# Side-chain changes at a nanobody interface with a DUF721 protein

The target was a DUF721 domain-containing protein from Gammaproteobacteria.

Target sequence: MQDKTKGNPRNFKVGSNLSDLFEKAKEHNHLNALIKAEFSDQFKGLNLCFLGSQSATLLAKNSSIAFRAEKQKKQLLSLIKKIDGLTNIKSISIKVDKKN

Starting nanobody, numbered sequentially rather than by an antibody scheme: QVQLQESGGGLVQAGGSLRLSCAASGRTISDLVLGWFRQAPGTEREFVAAIDGSDGSTYYADSVKGRFTISIDKAKNTVYLQMNSLKPEDTAVYYCAAVELTKNYPYGLYWGQGTQVTVSS

The predicted pose of the binder on its target:
């Protein structure tokens, strides 16, 4: 049992694998860079913010970018599926950056 | 975008103490996991310590346990590394790092520019 002053019962936030968290974040940055390299200028302002087993969520810098991306989801999906390791993605969600 | 600015590095004698600071901007540290890494010439960047800004949980590399303490000041949006009982082996460039999370998914990794710590025998 880990000797921590405050444990989280779910333990998957940052638990005993904090170095693994940094490695996962590094992999995420790499994938986001590859995805953005597949995007054209019209998709600027989109960033990968969540990757599930068969889904990806993109974060749009503003509502204008989100609206455009929603209209072109099919194209965005085809671009993402070109990336090795992401060929199994079946759906995309678009969210607006709500930085408060 | 998270920006990180380290400070507090310098030259110190073996057995001495030093406190590093890393000021974060662009996100509140309550939404981040923050950490310190270090790199000596000719070696790989090595994990030192980390803190979850949301709940204050800390984690340390075995080589620094009992000597180093990581902490945060939420009002200043700053993470600290208190380094005590310093050894020449602790000589390195120390880097602040931050990870953004959404529902436990780490989706952003940011690095500071580094600050030199030199421990003389």
């Amino acid at each position: 049992m880990q000797d921590k002053t405050k444990g989280n019962p779910r333990n998957f936030k940052v638990g005993s694998n904090l170095s693994d968290l940094f490695e996962k974040a590094k992999e995420h940055n790499h994938l986001n860079a590859l995805i953005k390299a597949e995007f054209s200028d019209q998709f600027k302002g989109l960033n990968l913010c969540f990757l599930g087993s068969q889904s990806a969520t993109l974060l749009a810098k503003n509502s204008s970018i989100a609206f455009r991306a929603e209209k072109q989801k099919k194209q965005l999906l085809s671009l993402i599926k070109k990336i090795d390791g992401l060929t199994n993605i079946k759906s995309i969600s678009i969210k607006v950056d709500k930085k408060n | 975008q998270v920006q990180l600015q380290e400070s507090g590095g310098g030259l110190v004698q073996a057995g001495g103490s030093l406190r590093l600071s890393c000021a974060a901007s662009g996100r509140t540290i309550s939404d981040l996991v923050l950490g310190w890494f270090r790199q000596a010439p000719g070696t790989e960047r090595e994990f030192v310590a980390a803190i979850d800004g949301s709940d204050g949980s800390t984690y340390y590399a075995d080589s620094v346990k009992g000597r180093f303490t990581i902490s945060i000041d939420k009002a200043k949006n700053t993470v600290y590394l208190q380094m005590n009982s310093l050894k020449p082996e602790d000589t390195a460039v120390y880097y602040c790092a931050a990870v953004e999370l959404t529902k436990n998914y780490p989706y952003g990794l940011y690095w500071g520019q580094g600050t030199q710590v030199t421990v003389s025998s």

All structures and binding effects described here were computed, not measured.

## The face of the target helix

The first mutant was D52Y + Y59L, and its predicted binding held about level. In the binder's CDR2, Asp52 had only grazed target Val14, whereas Tyr52 reached target Leu18, a contact that Leu59 kept in place of Tyr59. The pose shifted: binder Arg27 gained a salt bridge to target Asp97, but binder Val33 left Leu18. Gains and losses may have cancelled, and the starting design remained the parent.

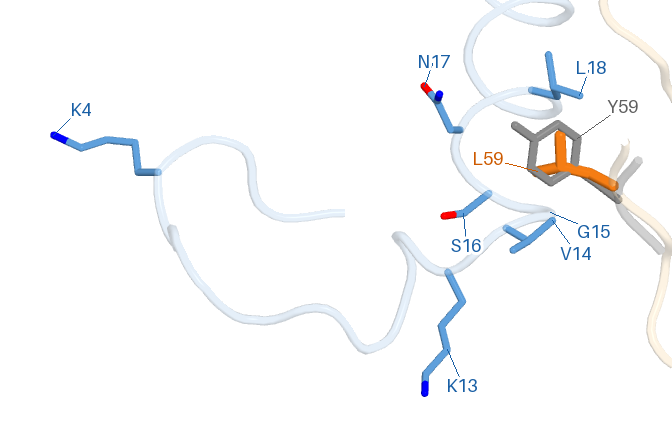
Y59L near target Asn17 and Leu18, with the old side chain gray, the new one orange and target residues blue. Here and below, any dashes link polar atoms that lie close in one sampled model; a bond that most other predictions lack is treated as absent in the text.

G26E + V99W was expected to lower affinity. Binder Gly26 in CDR1 had no stable contact, while Val99 in CDR3 lay against Phe22 and Ala25 of the target helix. The mutant could not be placed reliably, perhaps because tryptophan was too bulky there, and it was set aside.

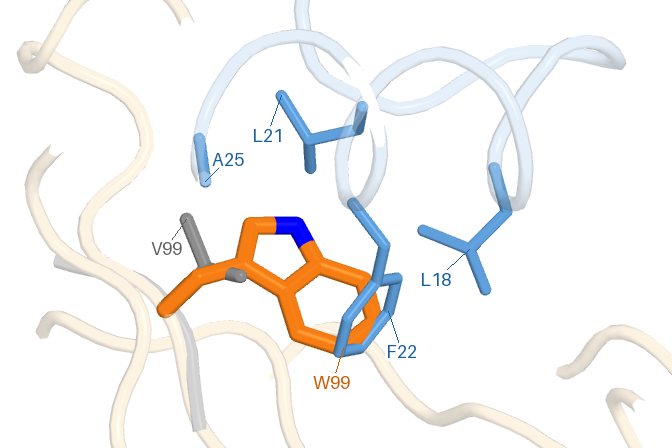
V99W laid onto the parent's pose, near target Leu21, Phe22 and Ala25.

With V99I + P106I, predicted binding became far better. Binder Ile99 added target Leu21 to the valine's contacts. Further along CDR3, Pro106 had rested on target Lys24 and Ala25. In a shifted pose, Ile106 packed against target Phe12, Ala25 and His28, and its backbone hydrogen-bonded to His28 and to the backbone of Cys49. Proline lacks an amide hydrogen, so replacing it plausibly let the loop pair with the target strand. Neither change was tested alone, and both entered the new parent.

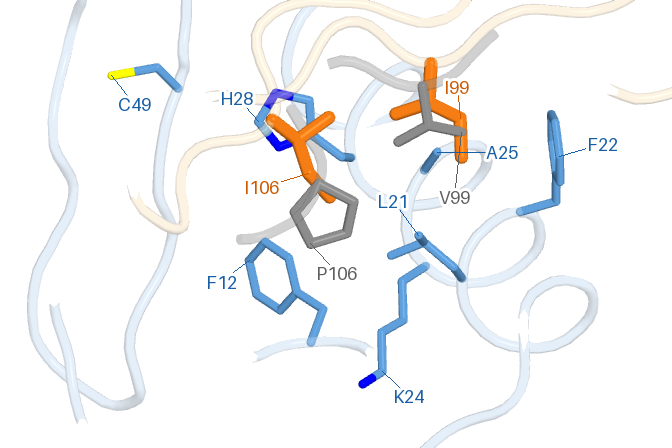
V99I + P106I among target Leu21, Phe22, Ala25, His28 and Cys49.

## CDR3 and the target strands

For S30R + Y105E, the prediction was much weaker binding. Binder Ser30 in CDR1 had brushed target Arg10, and Tyr105 in CDR3 had covered target Cys49, Phe50, Thr57 and Lys95. No dependable pose emerged. Glutamate probably replaced the broad ring poorly, and Arg30 may have repelled Arg10. The parent was kept.

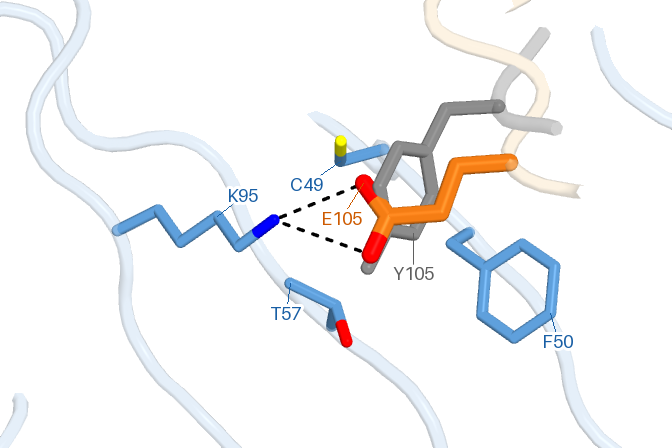
Y105E beside target Cys49, Phe50, Thr57 and Lys95.

S54Q + Y105S was expected to reduce affinity sharply. Binder Ser54 in CDR2 had been marginal, just reaching target Arg10. Again the complex was unresolved and the parent stood. Because serine is neutral, the likelier common cause was loss of the Tyr105 ring rather than added charge.

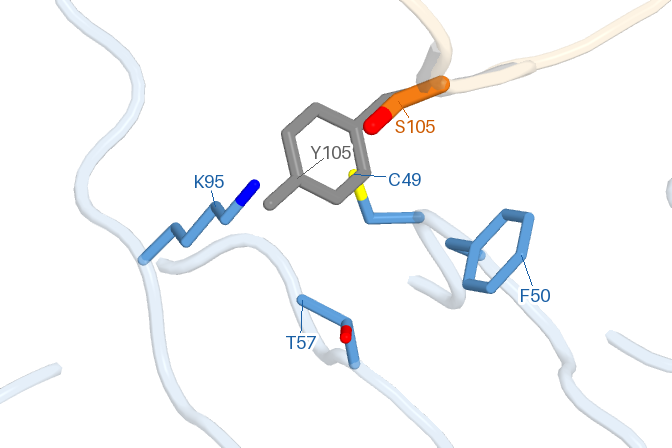
Y105S beside target Cys49, Phe50, Thr57 and Lys95.

When it came to N104D + I106T, modelled binding fell steeply and the parent was retained. Binder Asn104 had skimmed the target's N-terminal loop and Phe50. The mutant had no trustworthy pose. Threonine keeps isoleucine's branching but is smaller and polar, so it may have packed poorly against the helix, although the new charge at 104 could also have contributed.

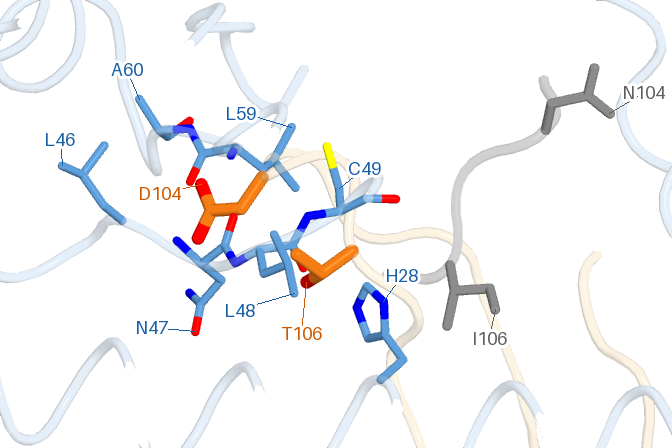
N104D + I106T laid onto the parent's pose, near target His28, Leu48 and Cys49.

G35Y + Y107L had the computed consequence of much poorer binding. Binder Gly35 in CDR1 had scarcely met target Phe22, and Tyr35 lay on Leu18 instead. In CDR3, Leu107 kept the tyrosine's contact with target Leu59, adding Cys49 and a backbone hydrogen bond to His28. However, the pose moved, and binder Val33, Phe37 and Phe47 lost target Phe22, Lys26 and Ser19, respectively. Bulk at 35 may have displaced the helix. Neither change was kept.

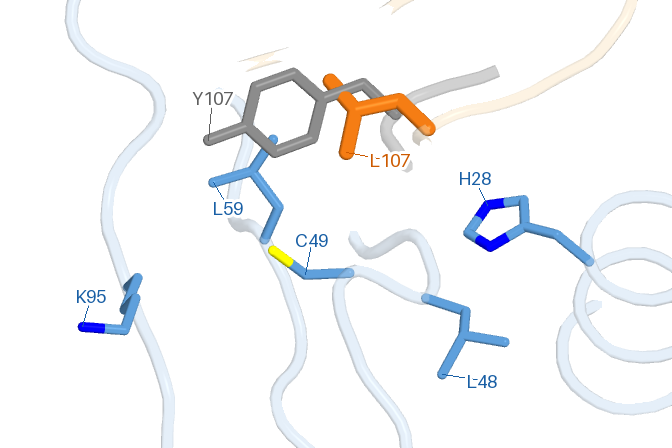
Y107L near target His28, Cys49 and Leu59.

A50W + I106M was expected to cost a great deal of affinity. Binder Ala50 in CDR2 had fitted against target Leu18 and Phe22, probably leaving little room for tryptophan. Methionine preserved hydrophobicity at 106, but not isoleucine's compact shape. Without a credible pose, the cause remained open and the parent was unchanged.

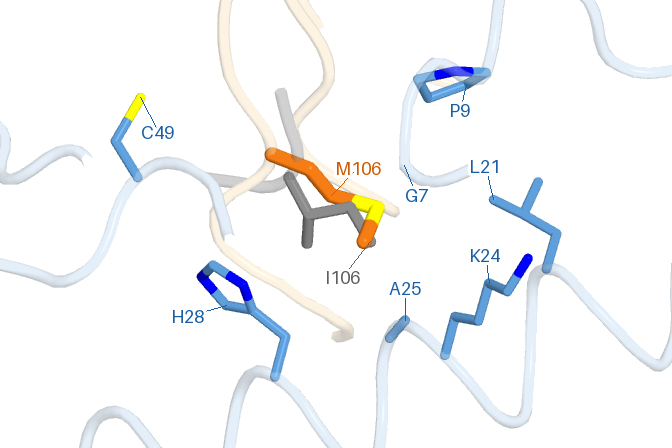
I106M near target Lys24, Ala25, His28 and Cys49.

With K103V + Y105E, predicted binding got far worse, and the mutant was dropped. Binder Lys103 in CDR3 had only grazed target Asn8 and Pro9. As with the earlier replacements of Tyr105, no reliable complex formed, strengthening the inference that its packing on the strands mattered.

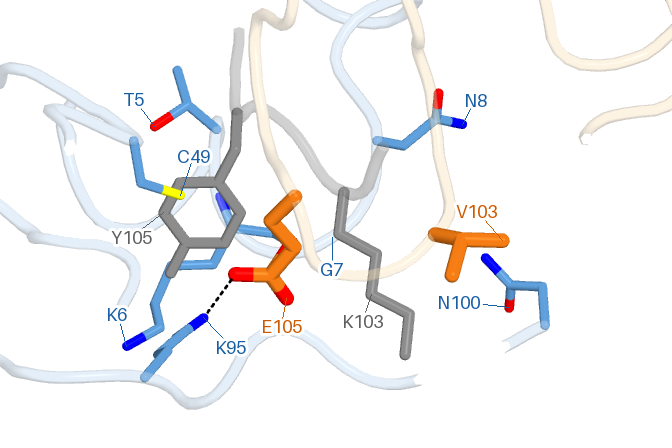
K103V + Y105E near target Asn8, Cys49 and Lys95.

## Around the helix contact

The next mutant, G35L + K103R, was predicted to bind much more weakly. Both binder positions went from glancing contacts to no lasting ones. The pose shifted and lost the same helix contacts through binder Val33, Phe37 and Phe47 as with Tyr35. This repetition suggested that position 35 needed to stay small. The parent stood.

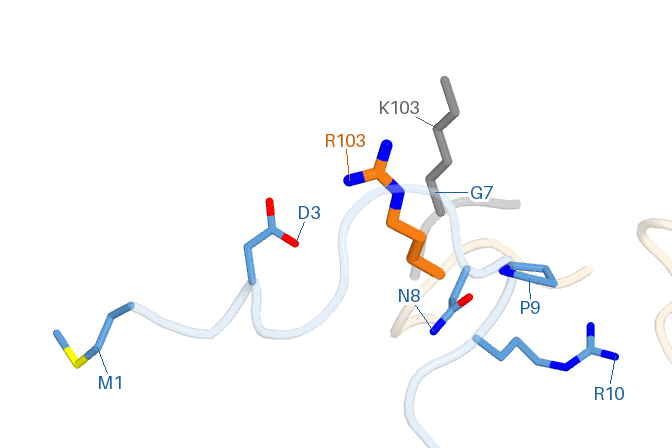
K103R near target Asn8, Pro9 and Arg10.

I106Y + L109E was expected to lower affinity severely. Binder Leu109 in CDR3 had lain along target Phe22, Ala25, Lys26 and Asn29. The resulting pose was uncertain. Tyrosine may have crowded the space at 106, while glutamate would have brought charge against Phe22. Both were discarded.

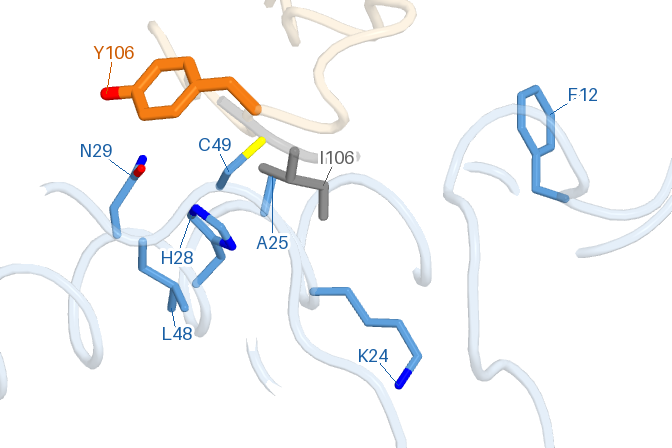
I106Y near target Ala25, His28 and Cys49.

For V33Q + L109R, computed binding deteriorated greatly, leaving the parent in place. Binder Val33 had packed on target Leu21 and Phe22, so both changes put polar groups on a hydrophobic face. No convincing pose resulted. Both charges had now fared badly at 109, consistent with a nonpolar preference, though neither was tried alone.

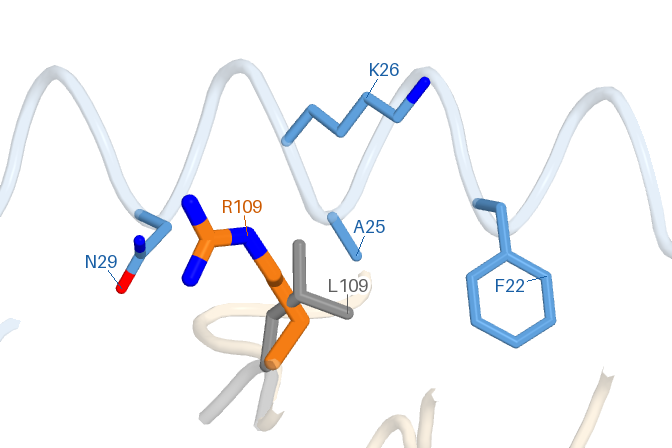
L109R laid onto the parent's pose, beside target Phe22, Ala25, Lys26 and Asn29.

## CDR2, CDR3 and the target's terminal regions

The predicted effect of L34I + D52E was weaker binding. Binder position 34 in CDR1 hardly touched target Phe22 with either residue. In this parent, binder Asp52 packed on target Arg10 and Leu18 and formed salt bridges with Arg10 and Lys13. Glu52, in a shifted pose, merely brushed Asn8 and Leu18. The longer side chain apparently misplaced the charge, and the parent was kept.

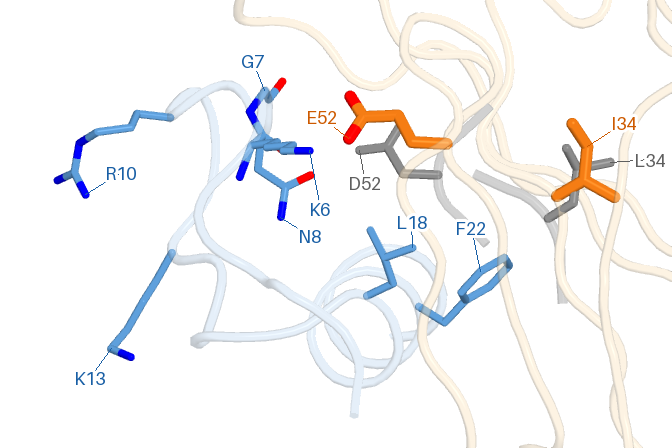
L34I + D52E with target Arg10, Lys13, Leu18 and Phe22.

S54Y + G56L was expected to raise affinity. Where binder Ser54 had barely reached target Arg10, Tyr54 packed against Asn8 and Pro9 and hydrogen-bonded to the backbone of Gly7. Binder position 56, also in CDR2, made no persistent contact before or after. Binder Arg27 and Tyr107 additionally gained packing on target Lys99. The tyrosine, offering both a ring and a hydroxyl, seemed the likelier contributor, and both changes passed into the new parent.

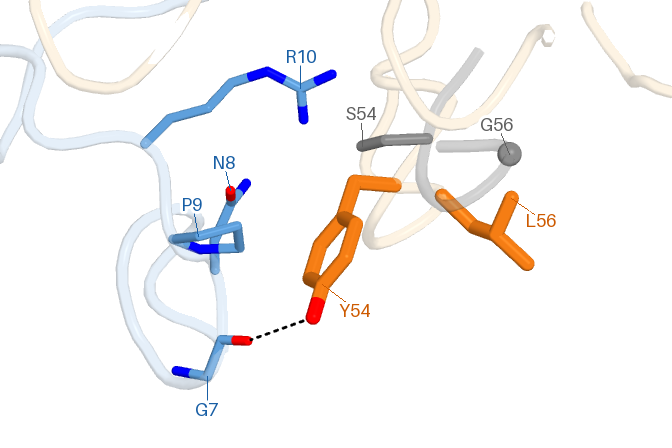
S54Y + G56L near target Gly7, Asn8, Pro9 and Arg10.

With L101G + Y107W, predicted binding became far worse. In the binder's CDR3, Leu101 had contacted target Arg10, Phe12 and Leu21, and Tyr107 had contacted target Leu59, Lys95 and Lys99. Glycine removed a packing side chain and tryptophan enlarged another, either of which might explain the unresolved pose. Neither was retained.

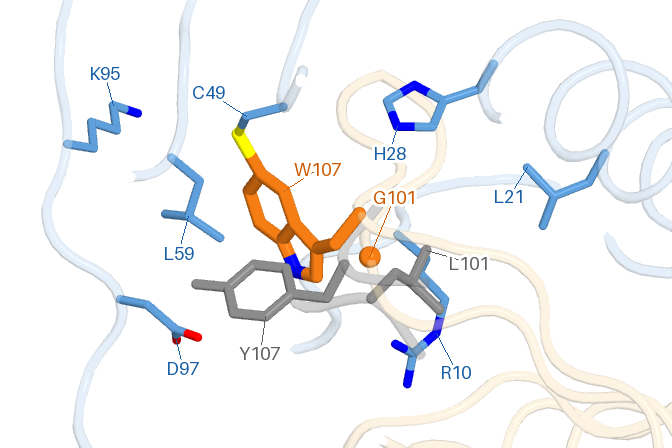
L101G + Y107W near target Arg10, Leu21, Leu59 and Lys95.

D52L + Y107W was likewise predicted to weaken binding greatly, and the parent stayed. Leucine could not reproduce the salt bridge from binder Asp52 to target Arg10. No pose was secure, and since Trp107 recurred, the two changes could not be separated.

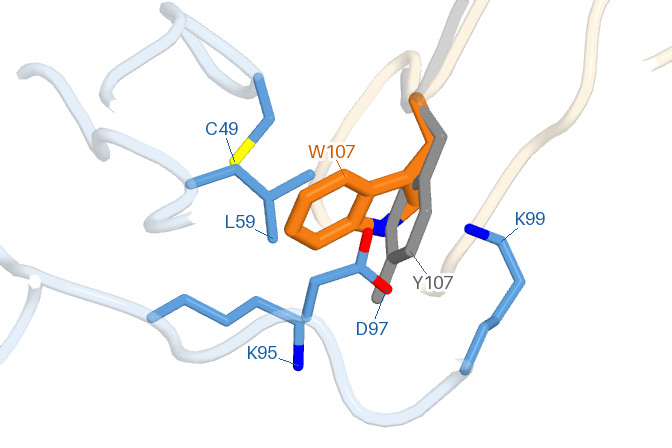
Y107W laid onto the parent's pose, near target Leu59, Lys95 and Lys99.

Y54S + I99V was expected to leave affinity roughly intact. Binder Ser54 gave up the tyrosine's loop contacts and only grazed target Lys13, while Val99 still covered target Leu21, Phe22 and Ala25. Tolerance of both reversions suggested that Tyr54 was dispensable and that P106I had supplied most of the earlier large gain. The parent was not replaced.

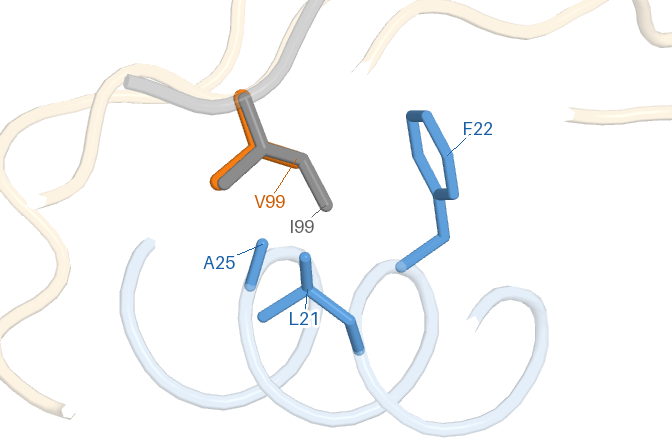
I99V against target Leu21, Phe22 and Ala25.

As for L101D + N104Y, modelled binding declined sharply. Binder Asp101 kept target Arg10 and Phe12 and hydrogen-bonded to the Asn11 backbone, but lost Leu21. Binder position 104 moved from target Asn11 and Phe50 to Cys49, Leu59 and Lys95. The shifted pose also separated binder Phe37 from target Lys26. The new contacts apparently did not compensate, and the mutant was set aside.

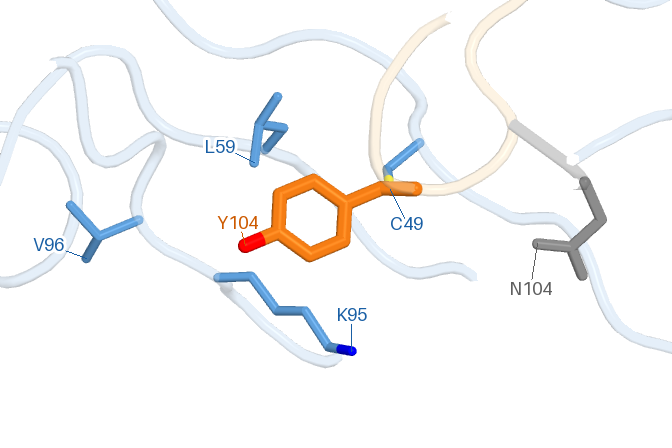
N104Y near target Cys49, Leu59 and Lys95, with the parent laid onto the new pose.

R27E + Y107R gave much weaker predicted binding and was not kept. Binder Glu27 in CDR1 removed a like-charge pairing with target Lys99, but scarcely touched that residue. Binder Arg107 formed a salt bridge with target Asp97, yet lost the tyrosine's packing on Leu59, Lys95 and Lys99. The backbone hydrogen bond from binder Ser30 to target Arg10 also disappeared. Better charge matching seemed a poor exchange for these contacts.

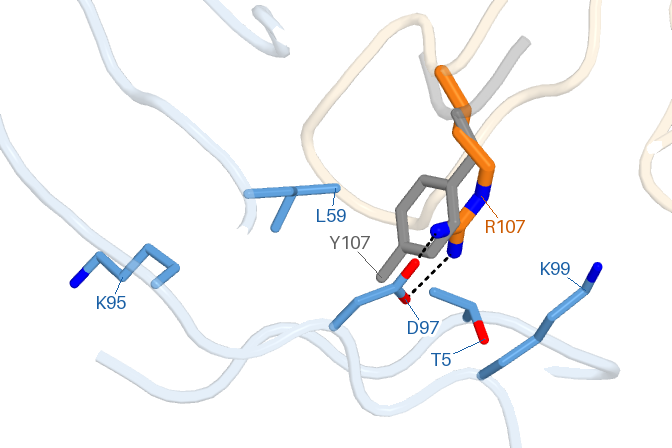
Y107R near target Leu59, Lys95, Asp97 and Lys99.

## The interface as a whole

The best design carried S54Y + G56L + V99I + P106I. It was predicted to bind far better than the starting nanobody, with moderate confidence in its interface.

Final sequence: QVQLQESGGGLVQAGGSLRLSCAASGRTISDLVLGWFRQAPGTEREFVAAIDGYDLSTYYADSVKGRFTISIDKAKNTVYLQMNSLKPEDTAVYYCAAIELTKNYIYGLYWGQGTQVTVSS

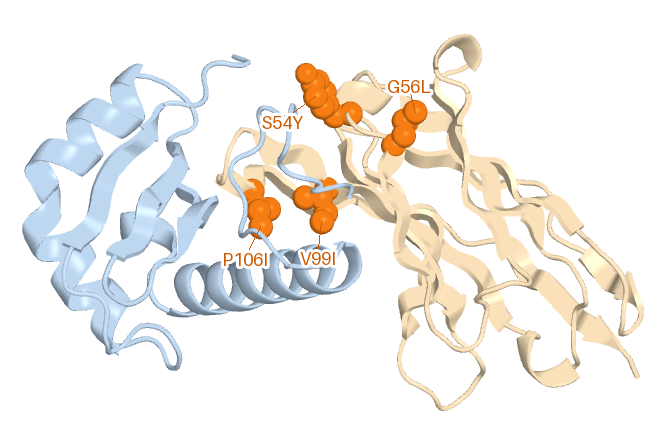
The final complex, with the target pale blue, the binder pale orange and side chains differing from the start as orange spheres.

The predictions favored nonpolar cover for the target helix from Leu18 to Ala25, supplied by binder Val33, Phe37, Ala50, Leu101, Leu109 and either valine or isoleucine at 99. They favored isoleucine at binder position 106, with its backbone paired to target Cys49, flanked by Tyr105 and Tyr107 on the strands. At the target's N-terminal loop, binder Asp52 suited Arg10, while Tyr54 was a possible but nonessential aid. Although changes were always paired, the predictions argued against bulk at binder positions 35, 50 and 99, polar groups on the helix face, and trading aromatic packing for charge.